The starting design is a 70-residue minibinder against the protein ninG. All structures and outcomes here are computed, and none comes from a binding measurement.

Target: MGYYDRFNKGGKKPKHQRSEKQKWVDKLDRLMSVYIRMRDSREFHYKYFRCISCGRILPIDQADNGHYCGRTHMSLRFDTRNQNAECKRCNRFSSDHLIGYRKNLVMKLGRLAYLQKHPHIPLDMDEVKRLGEQQVDLLEVMKHQAKNWSVFELQELYKYYAALILKMNEEKDNE

Starting design: MDEDGHVVISPKELKHMVRRAAARSPKAAERLSAFIKKNGIDLDNPTDKQRDELVVFIQVLYYLKLYSEE

Co-folded model of the target and the binder:
């Protein structure tokens, strides 16, 4: 789109210069990648993860922070339901990786929602799937909402998730 | 690890995962004990299905703690 070109009166816009906001978006992206990869390896003592797309258990150095709804959807870019550990093969080299991603995300969010409401071991996997479909459908609706992040909001999220990373690093070091 | 880097969780590692998950709270320990008993899981010789389902259950216990923000 030529929007900037239309409003530049005396010269070229620097194409590679990042705004302060974009610098914080990039910084928060990197922090969230650390957080999600730790969150999704916590049960393996931070050694392995289960890929959300293919379901394989892999060493943690194979993990990316995979987004269900792409990072262009700013309303969900930092939403932890939308971010899950995904192996580099699926995230970078599979054009249809979101099929498996969605299937497994439905079951992940469904199990979570089910066990929050039903503390007993669930036997009703149809209800788990139904709850998970509702959760993923909510993400699909939310992705269309506009979100204009301020630098302040990004900094507050950064502080919040940095504290969670610190707690998990302490846990990793003491076990 | 195989040619594709796929990891199969050994019975030894599975026991460590159960121990760590149970240590997180008395409620987690109770849920894990009930799950293992109900499904007749022998941690020394689990079937592939039993291992995979137990790993998923342990993962959910970790997520419940995080989302409750305790």
């Amino acid at each position: 789109m030529g929007y900037y070109d239309r409003f530049n009166k005396g010269g070229k816009k620097p194409k590679h210069q990042r705004s302060e906001k974009q610098k914080w978006v990039d910084k928060l992206d990197r922090l969230m990648s650390v957080y999600i990869r730790m969150r999704d390896s916590r049960e393996f003592h931070y050694k392995y993860f289960r890929c959300i797309s293919c379901g394989r258990i892999l060493p943690i150095d194979q993990a990316d922070n995979g987004h269900y709804c792409g990072r262009t959807h700013m309303s969900l870019r930092f939403d932890t339901r939308n971010q899950n550990a995904e192996c580099k093969r699926c995230n970078r080299f599979s054009s249809d990786h979101l099929i498996g991603y969605r299937k497994n995300l439905v079951m992940k969010l469904g199990r979570l929602a089910y066990l929050q409401k039903h503390p007993h071991i669930p036997l009703d996997m149809d209800e788990v799937k139904r709850l998970g479909e509702q959760q993923v459908d909510l993400l699909e609706v939310m992705k269309h909402q506009a979100k204009n992040w301020s630098v302040f909001e990004l900094q507050e999220l950064y502080k919040y998730y940095a504290a969670l990373i610190l707690k998990m690093n302490e846990e990793k070091d003491n076990e | 690890m195989d040619e594709d880097g796929h990891v199969v969780i050994s019975p030894k590692e599975l026991k460590h995962m159960v121990r760590r998950a149970a240590a997180r709270s008395p409620k987690a320990a109770e849920r894990l004990s009930a799950f293992i008993k109900k499904n007749g899981i022998d941690l020394d010789n689990p079937t592939d299905k039993q291992r995979d389902e137990l790993v998923v259950f342990i993962q959910v216990l970790y997520y419940l703690k995080l989302y409750s923000e305790e």

The binder's N-terminal loop lies along a target strand, where its Val7 forms a backbone hydrogen bond with the target's Ile57. Helix 1 rests on the target loop carrying Glu43, Phe44 and His45, and helix 2 reaches the target's Ile121. Helix 3 runs past the target's Arg39, Glu43, Arg111, Leu112 and Leu115. Each round mutates the parent sequence, the best design so far.

## Round 1: F57L/L64H

In binder helix 3, Phe57 touches the target's Ile121, and Leu64 its Leu112 and Leu115. Is F57L/L64H predicted to enhance affinity, reduce it or leave it unchanged?

Result: Reduce it. Leu57 finds no lasting partner, while His64 keeps both leucines and hydrogen-bonds to the backbone of the target's Gln116. The binder's Phe35 also leaves Ile121. Lost hydrophobic cover may explain the drop, though the two mutations cannot be separated.

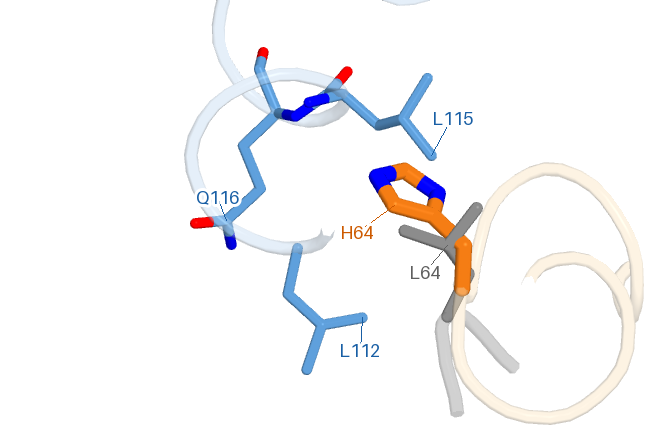
L64H beside the target's Leu112, Leu115 and Gln116, with the old side chain gray, the new one orange and target residues blue. These views use one predicted model apiece and draw its polar contacts as dashes; the description keeps to bonds found in a majority of the models.

## Round 2: D4N

Asp4, in the binder's N-terminal loop, only grazes the target's Arg56, Leu58 and Arg89. Is D4N a stronger binder in the model?

Result: No, it is predicted to bind about as well. Asn4 makes a backbone hydrogen bond to Arg56, and the negative charge seems dispensable here.

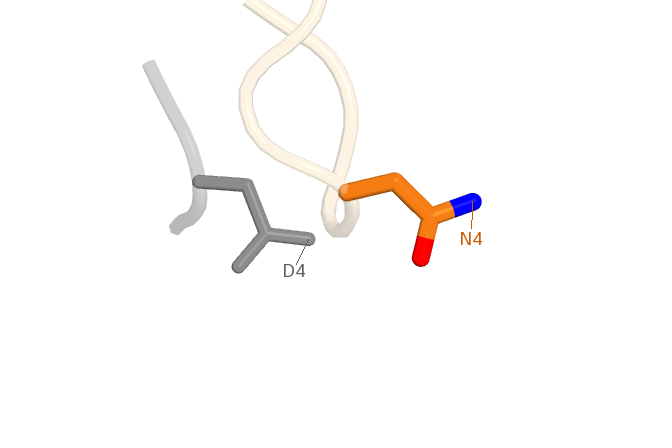
D4N, with the old binder laid onto the new pose and no target residue near enough to draw.

## Round 3: V7R/L64K

The binder's Val7 nestles against the target's Tyr48, Ile57 and Leu58, and Leu64 against its Leu112 and Leu115. How does V7R/L64K affect predicted recognition?

Result: Recognition suffers badly, and the binder can no longer be placed reliably. Both mutations bring long, charged side chains to hydrophobic patches, so either could be responsible.

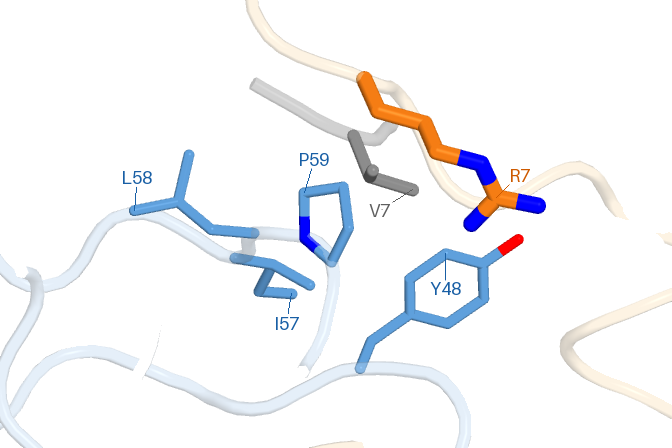
V7R, laid onto the parent's pose, with the target's Tyr48, Ile57, Leu58 and Pro59.

## Round 4: G5A/I9M

In the binder's N-terminal loop, Gly5 brushes target residues Ile57 to Pro59, and Ile9 sits on the target's Phe44 and Ile57. Does G5A/I9M strengthen the binder's hold?

Result: No, predicted binding weakens. Ala5 makes little contact and Met9 keeps the same partners, but the binder's Val7 loses the target's Leu58, and Phe35 loses Ile121. The loop may seat less well without glycine's flexibility or isoleucine's branched shape.

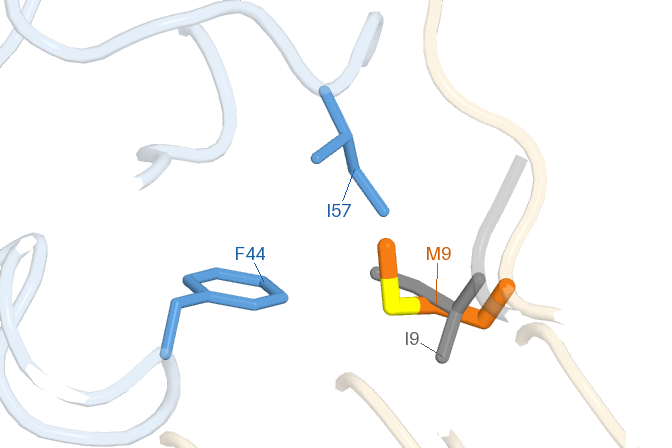
I9M with the target's Phe44 and Ile57.

## Round 5: M17Y

Met17, in binder helix 1, lies against the target's Glu43 and Phe44. Is M17Y predicted to be better, worse or a tie?

Result: Far worse. Tyr17 keeps Phe44 but loses Glu43, and the binder's Phe35 and Phe57 both leave the target's Ile121. A rigid ring probably fits poorly where methionine can bend, shifting the binder.

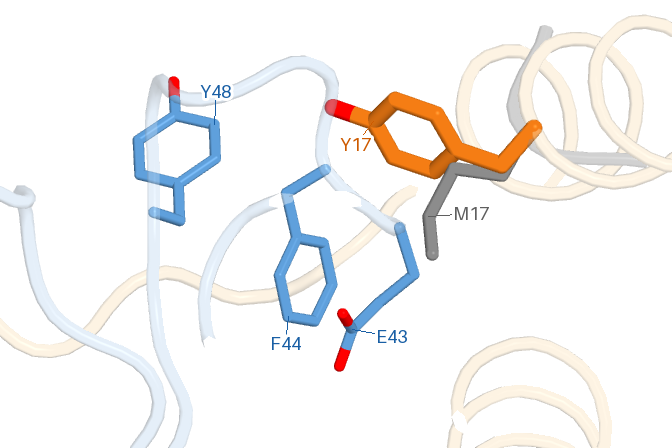
M17Y with the target's Glu43, Phe44 and Tyr48.

## Round 6: Q59S

Gln59, in binder helix 3, presses against the target's Glu43 and hydrogen-bonds to it. Would Q59S help or hurt the modelled interaction?

Result: Help, and Q59S enters the parent sequence. Ser59 keeps both interactions, and the binder's Arg31 gains a hydrogen bond to the backbone of the target's Leu115. A shorter side chain may make the same bond with less crowding and less flexibility to give up.

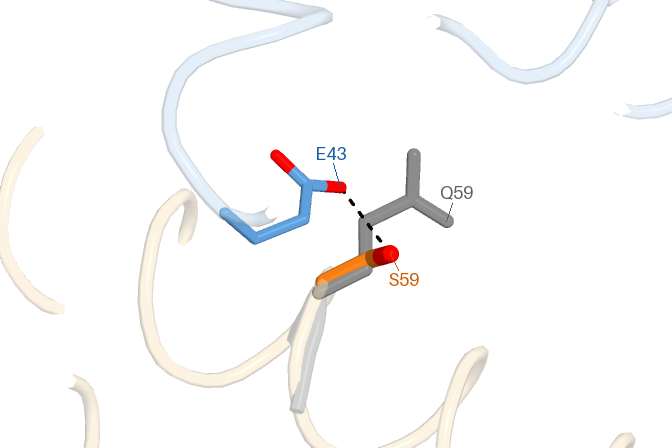
Q59S with the target's Glu43.

## Round 7: G5A/I9M

In the new parent, Gly5 still only skims the target around Pro59, and Ile9 still meets the target's Phe44 and Ile57. Is G5A/I9M enhancing, neutral or detrimental here?

Result: Strongly detrimental to predicted affinity. Met9 keeps its partners and Ala5 now leans on Pro59, which the binder's Met1 loses. The binder's Lys38 also leaves the target's Ile121. The pair loses on both backgrounds, though the contacts do not explain the size of this drop.

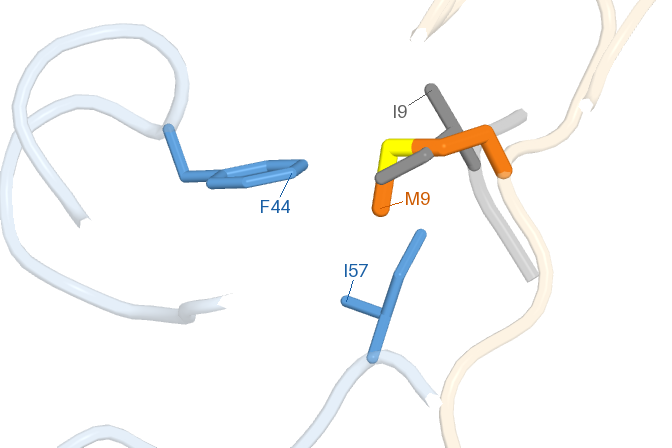
I9M in the Ser59 background, with the target's Phe44 and Ile57.

## Round 8: V56Q

Val56, in binder helix 3, rests against the target's Arg111. Is V56Q expected to be a stronger binder?

Result: No, its predicted binding is about the same. Gln56 hydrogen-bonds to Arg111, but the binder's Asp4, Arg31 and Lys38 lose contacts, perhaps cancelling any gain. The parent keeps Val56.

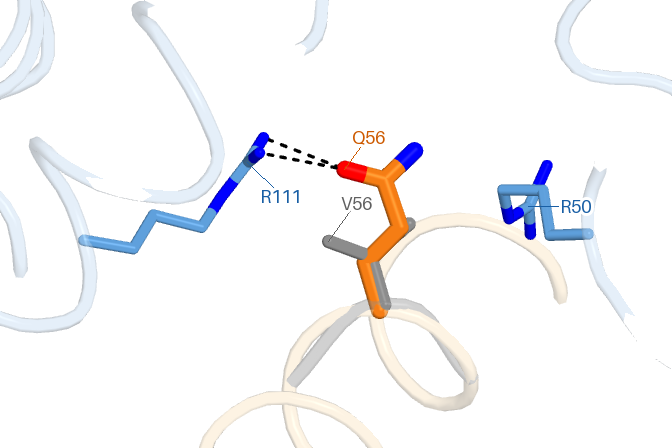
V56Q with the target's Arg50 and Arg111.

## Round 9: R20T/Y63H

Arg20, in binder helix 1, now hardly reaches the target loop around His45. Tyr63, in helix 3, lies against the target's Arg39, Lys108 and Leu112. What does R20T/Y63H do to predicted recognition?

Result: Recognition improves, and both mutations are carried forward. Thr20 sits against His45 and hydrogen-bonds to it, while His63 keeps the tyrosine's partners and adds a hydrogen bond to Lys108. The binder's His16 also reaches His45. Smaller polar side chains may allow a closer fit, but neither mutation is tested alone.

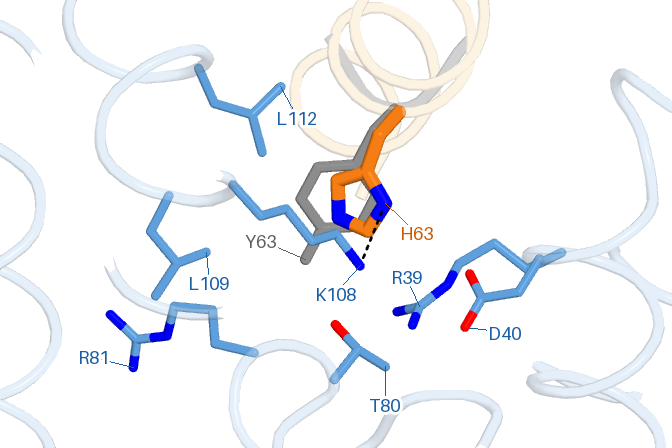
Y63H among target residues including Arg39, Asp40, Lys108 and Leu112.

## Round 10: R31M/V60T

Arg31, in binder helix 2, hydrogen-bonds to the backbone of the target's Leu115. Val60, in helix 3, touches the target's Arg111 and Leu112. Does R31M/V60T strengthen the binder's hold?

Result: Yes, predicted binding strengthens, and both join the parent sequence. Met31 settles on the target's Pro119 and His120, and the binder's Lys27 hydrogen-bonds to the Pro119 backbone. Thr60 keeps only Arg111, and His63 loses its bond to Lys108. Better nonpolar contact with the Pro119 loop is a plausible cause, although Thr60 may contribute.

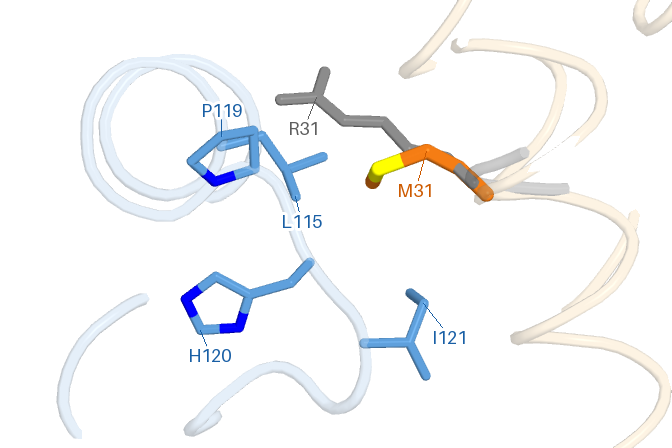
R31M with the target's Leu115, Pro119, His120 and Ile121.

## Round 11: A34F/E70K

Ala34, in binder helix 2, touches the target's Ile121, and the C-terminal Glu70 hydrogen-bonds to the target's Thr80. Is A34F/E70K predicted to be better, worse or a tie?

Result: A tie, so the parent stands. Phe34 stays on Ile121, Lys70 has no stable partner, and Met31 leaves the target's Pro119 loop. New links elsewhere, including a salt bridge from the binder's Asp52 to the target's Arg50, may compensate.

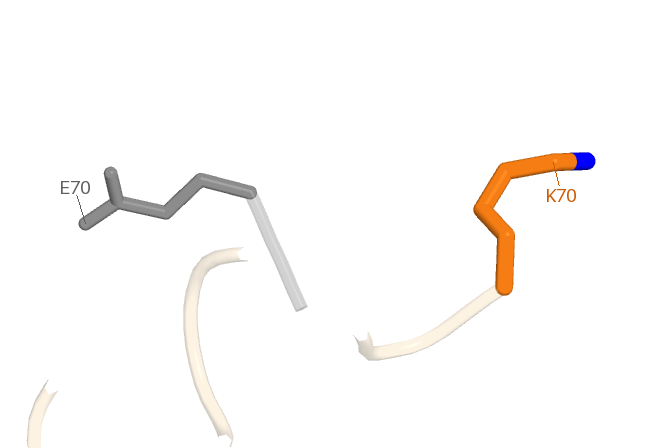
E70K, with the old binder laid onto the new pose and no target residue close enough to show.

## Round 12: V7L/M17D

The binder's Val7 lies against the target's Tyr48 and Ile57 to Pro59, and Met17 against its Glu43 and Phe44. Would V7L/M17D help or hurt the modelled interaction?

Result: Hurt, severely, with no dependable binding arrangement emerging. Aspartate would put a negative charge beside Glu43 and uncover Phe44, while leucine may suit strand pairing less than valine does. Either could account for the loss.

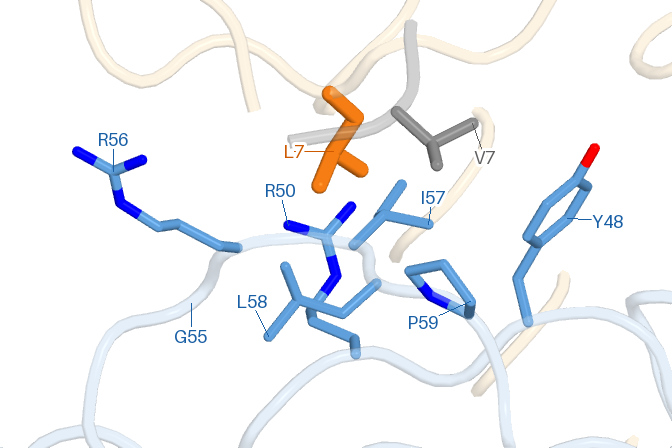
V7L, laid onto the parent's pose, with target residues including Tyr48, Ile57, Leu58 and Pro59.

## Round 13: H6S/H16R

His6, in the binder's N-terminal loop, leans on the target's Arg56. His16, in helix 1, hydrogen-bonds to the target's His45. Is H6S/H16R enhancing, neutral or detrimental?

Result: Neutral for predicted affinity, and neither is kept. Ser6 makes only glancing contact. Arg16 still touches His45 but loses the hydrogen bond and nears the target's like-charged Lys47. His63 regains its bond to the target's Lys108, which may offset these losses.

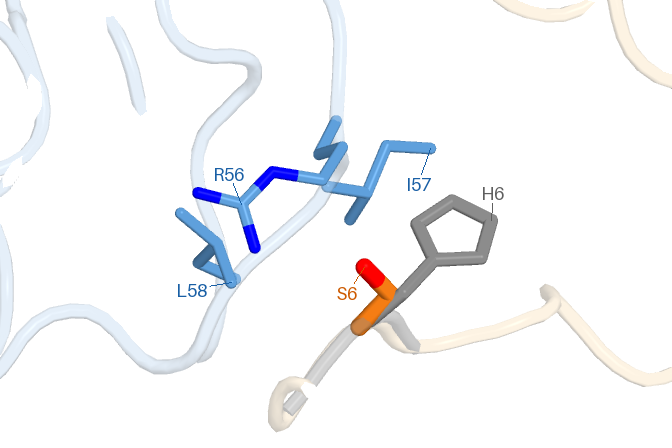
H6S with the target's Arg56, Ile57 and Leu58.

## Round 14: R24K

Arg24, in binder helix 1, sits near the target's Arg42, another positive charge. Is R24K a stronger binder in the model?

Result: No, it is expected to bind about equally. Lys24 forms a salt bridge with the target's Glu171 but stays near Arg42, so any repulsion probably remains.

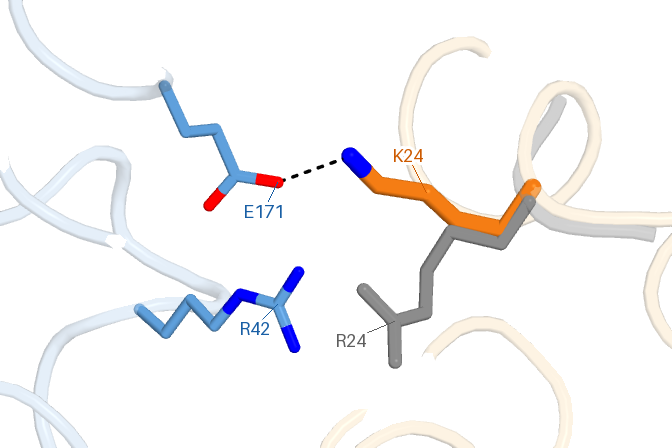
R24K with the target's Arg42 and Glu171.

## Round 15: I9Q/L64F

The binder's Ile9 contacts the target's Phe44, Tyr48 and Ile57, and Leu64 its Leu112 and Gln116. How does I9Q/L64F affect predicted recognition?

Result: Recognition looks essentially the same. Gln9 makes only faint contact, while Phe64 trades Leu112 for the target's Leu115. Both positions may be tolerant, or a gain at one may hide a loss at the other.

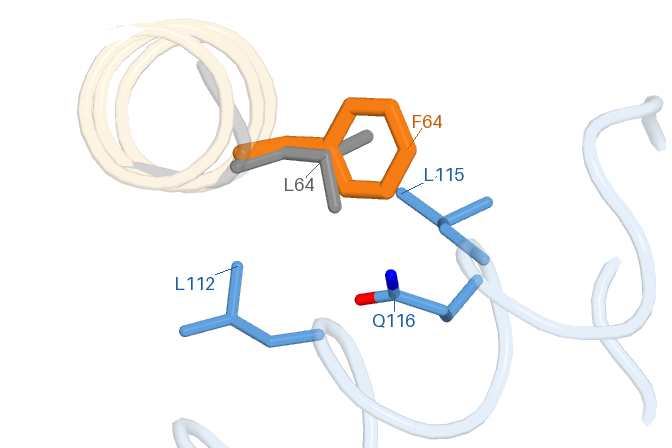
L64F with the target's Leu112, Leu115 and Gln116.

## The final design

The best design is the round 10 sequence, carrying R20T/R31M/Q59S/V60T/Y63H. It is predicted to bind far better than the start, with a confidently modelled interface.

Final design: MDEDGHVVISPKELKHMVRTAAARSPKAAEMLSAFIKKNGIDLDNPTDKQRDELVVFISTLYHLKLYSEE

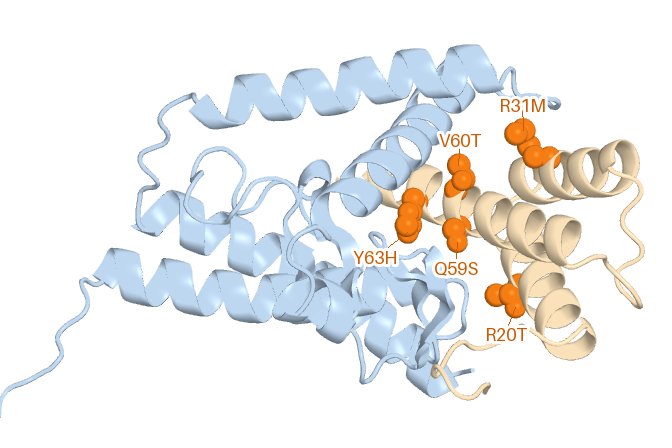
The whole final complex, with the target pale blue, the binder pale orange and side chains that differ from the start as orange spheres.

## What the target wants

The predictions favor hydrophobic anchors on the binder: Val7 along the target's Ile57 strand, flexible Met17 on its Phe44, and Phe35 and Phe57 around its Ile121. Leucine or possibly phenylalanine at binder position 64 suits the target's Leu112 to Gln116 patch.

Between these anchors, they favor compact polar side chains. The clearest case is Ser59 against the target's Glu43. Thr20 on the target's His45 and His63 by its Arg39 and Asp40 are supported only as a pair, as are Met31 on its Pro119 loop and Thr60 on its Arg111.

They disfavor tyrosine at binder position 17 and the G5A/I9M combination. Charges at 7, 17 or 64 also look risky, though each comes with a second mutation. Extra polar contacts at 4, 24 and 56 bring no predicted gain, so a new hydrogen bond or salt bridge is not enough to justify a mutation.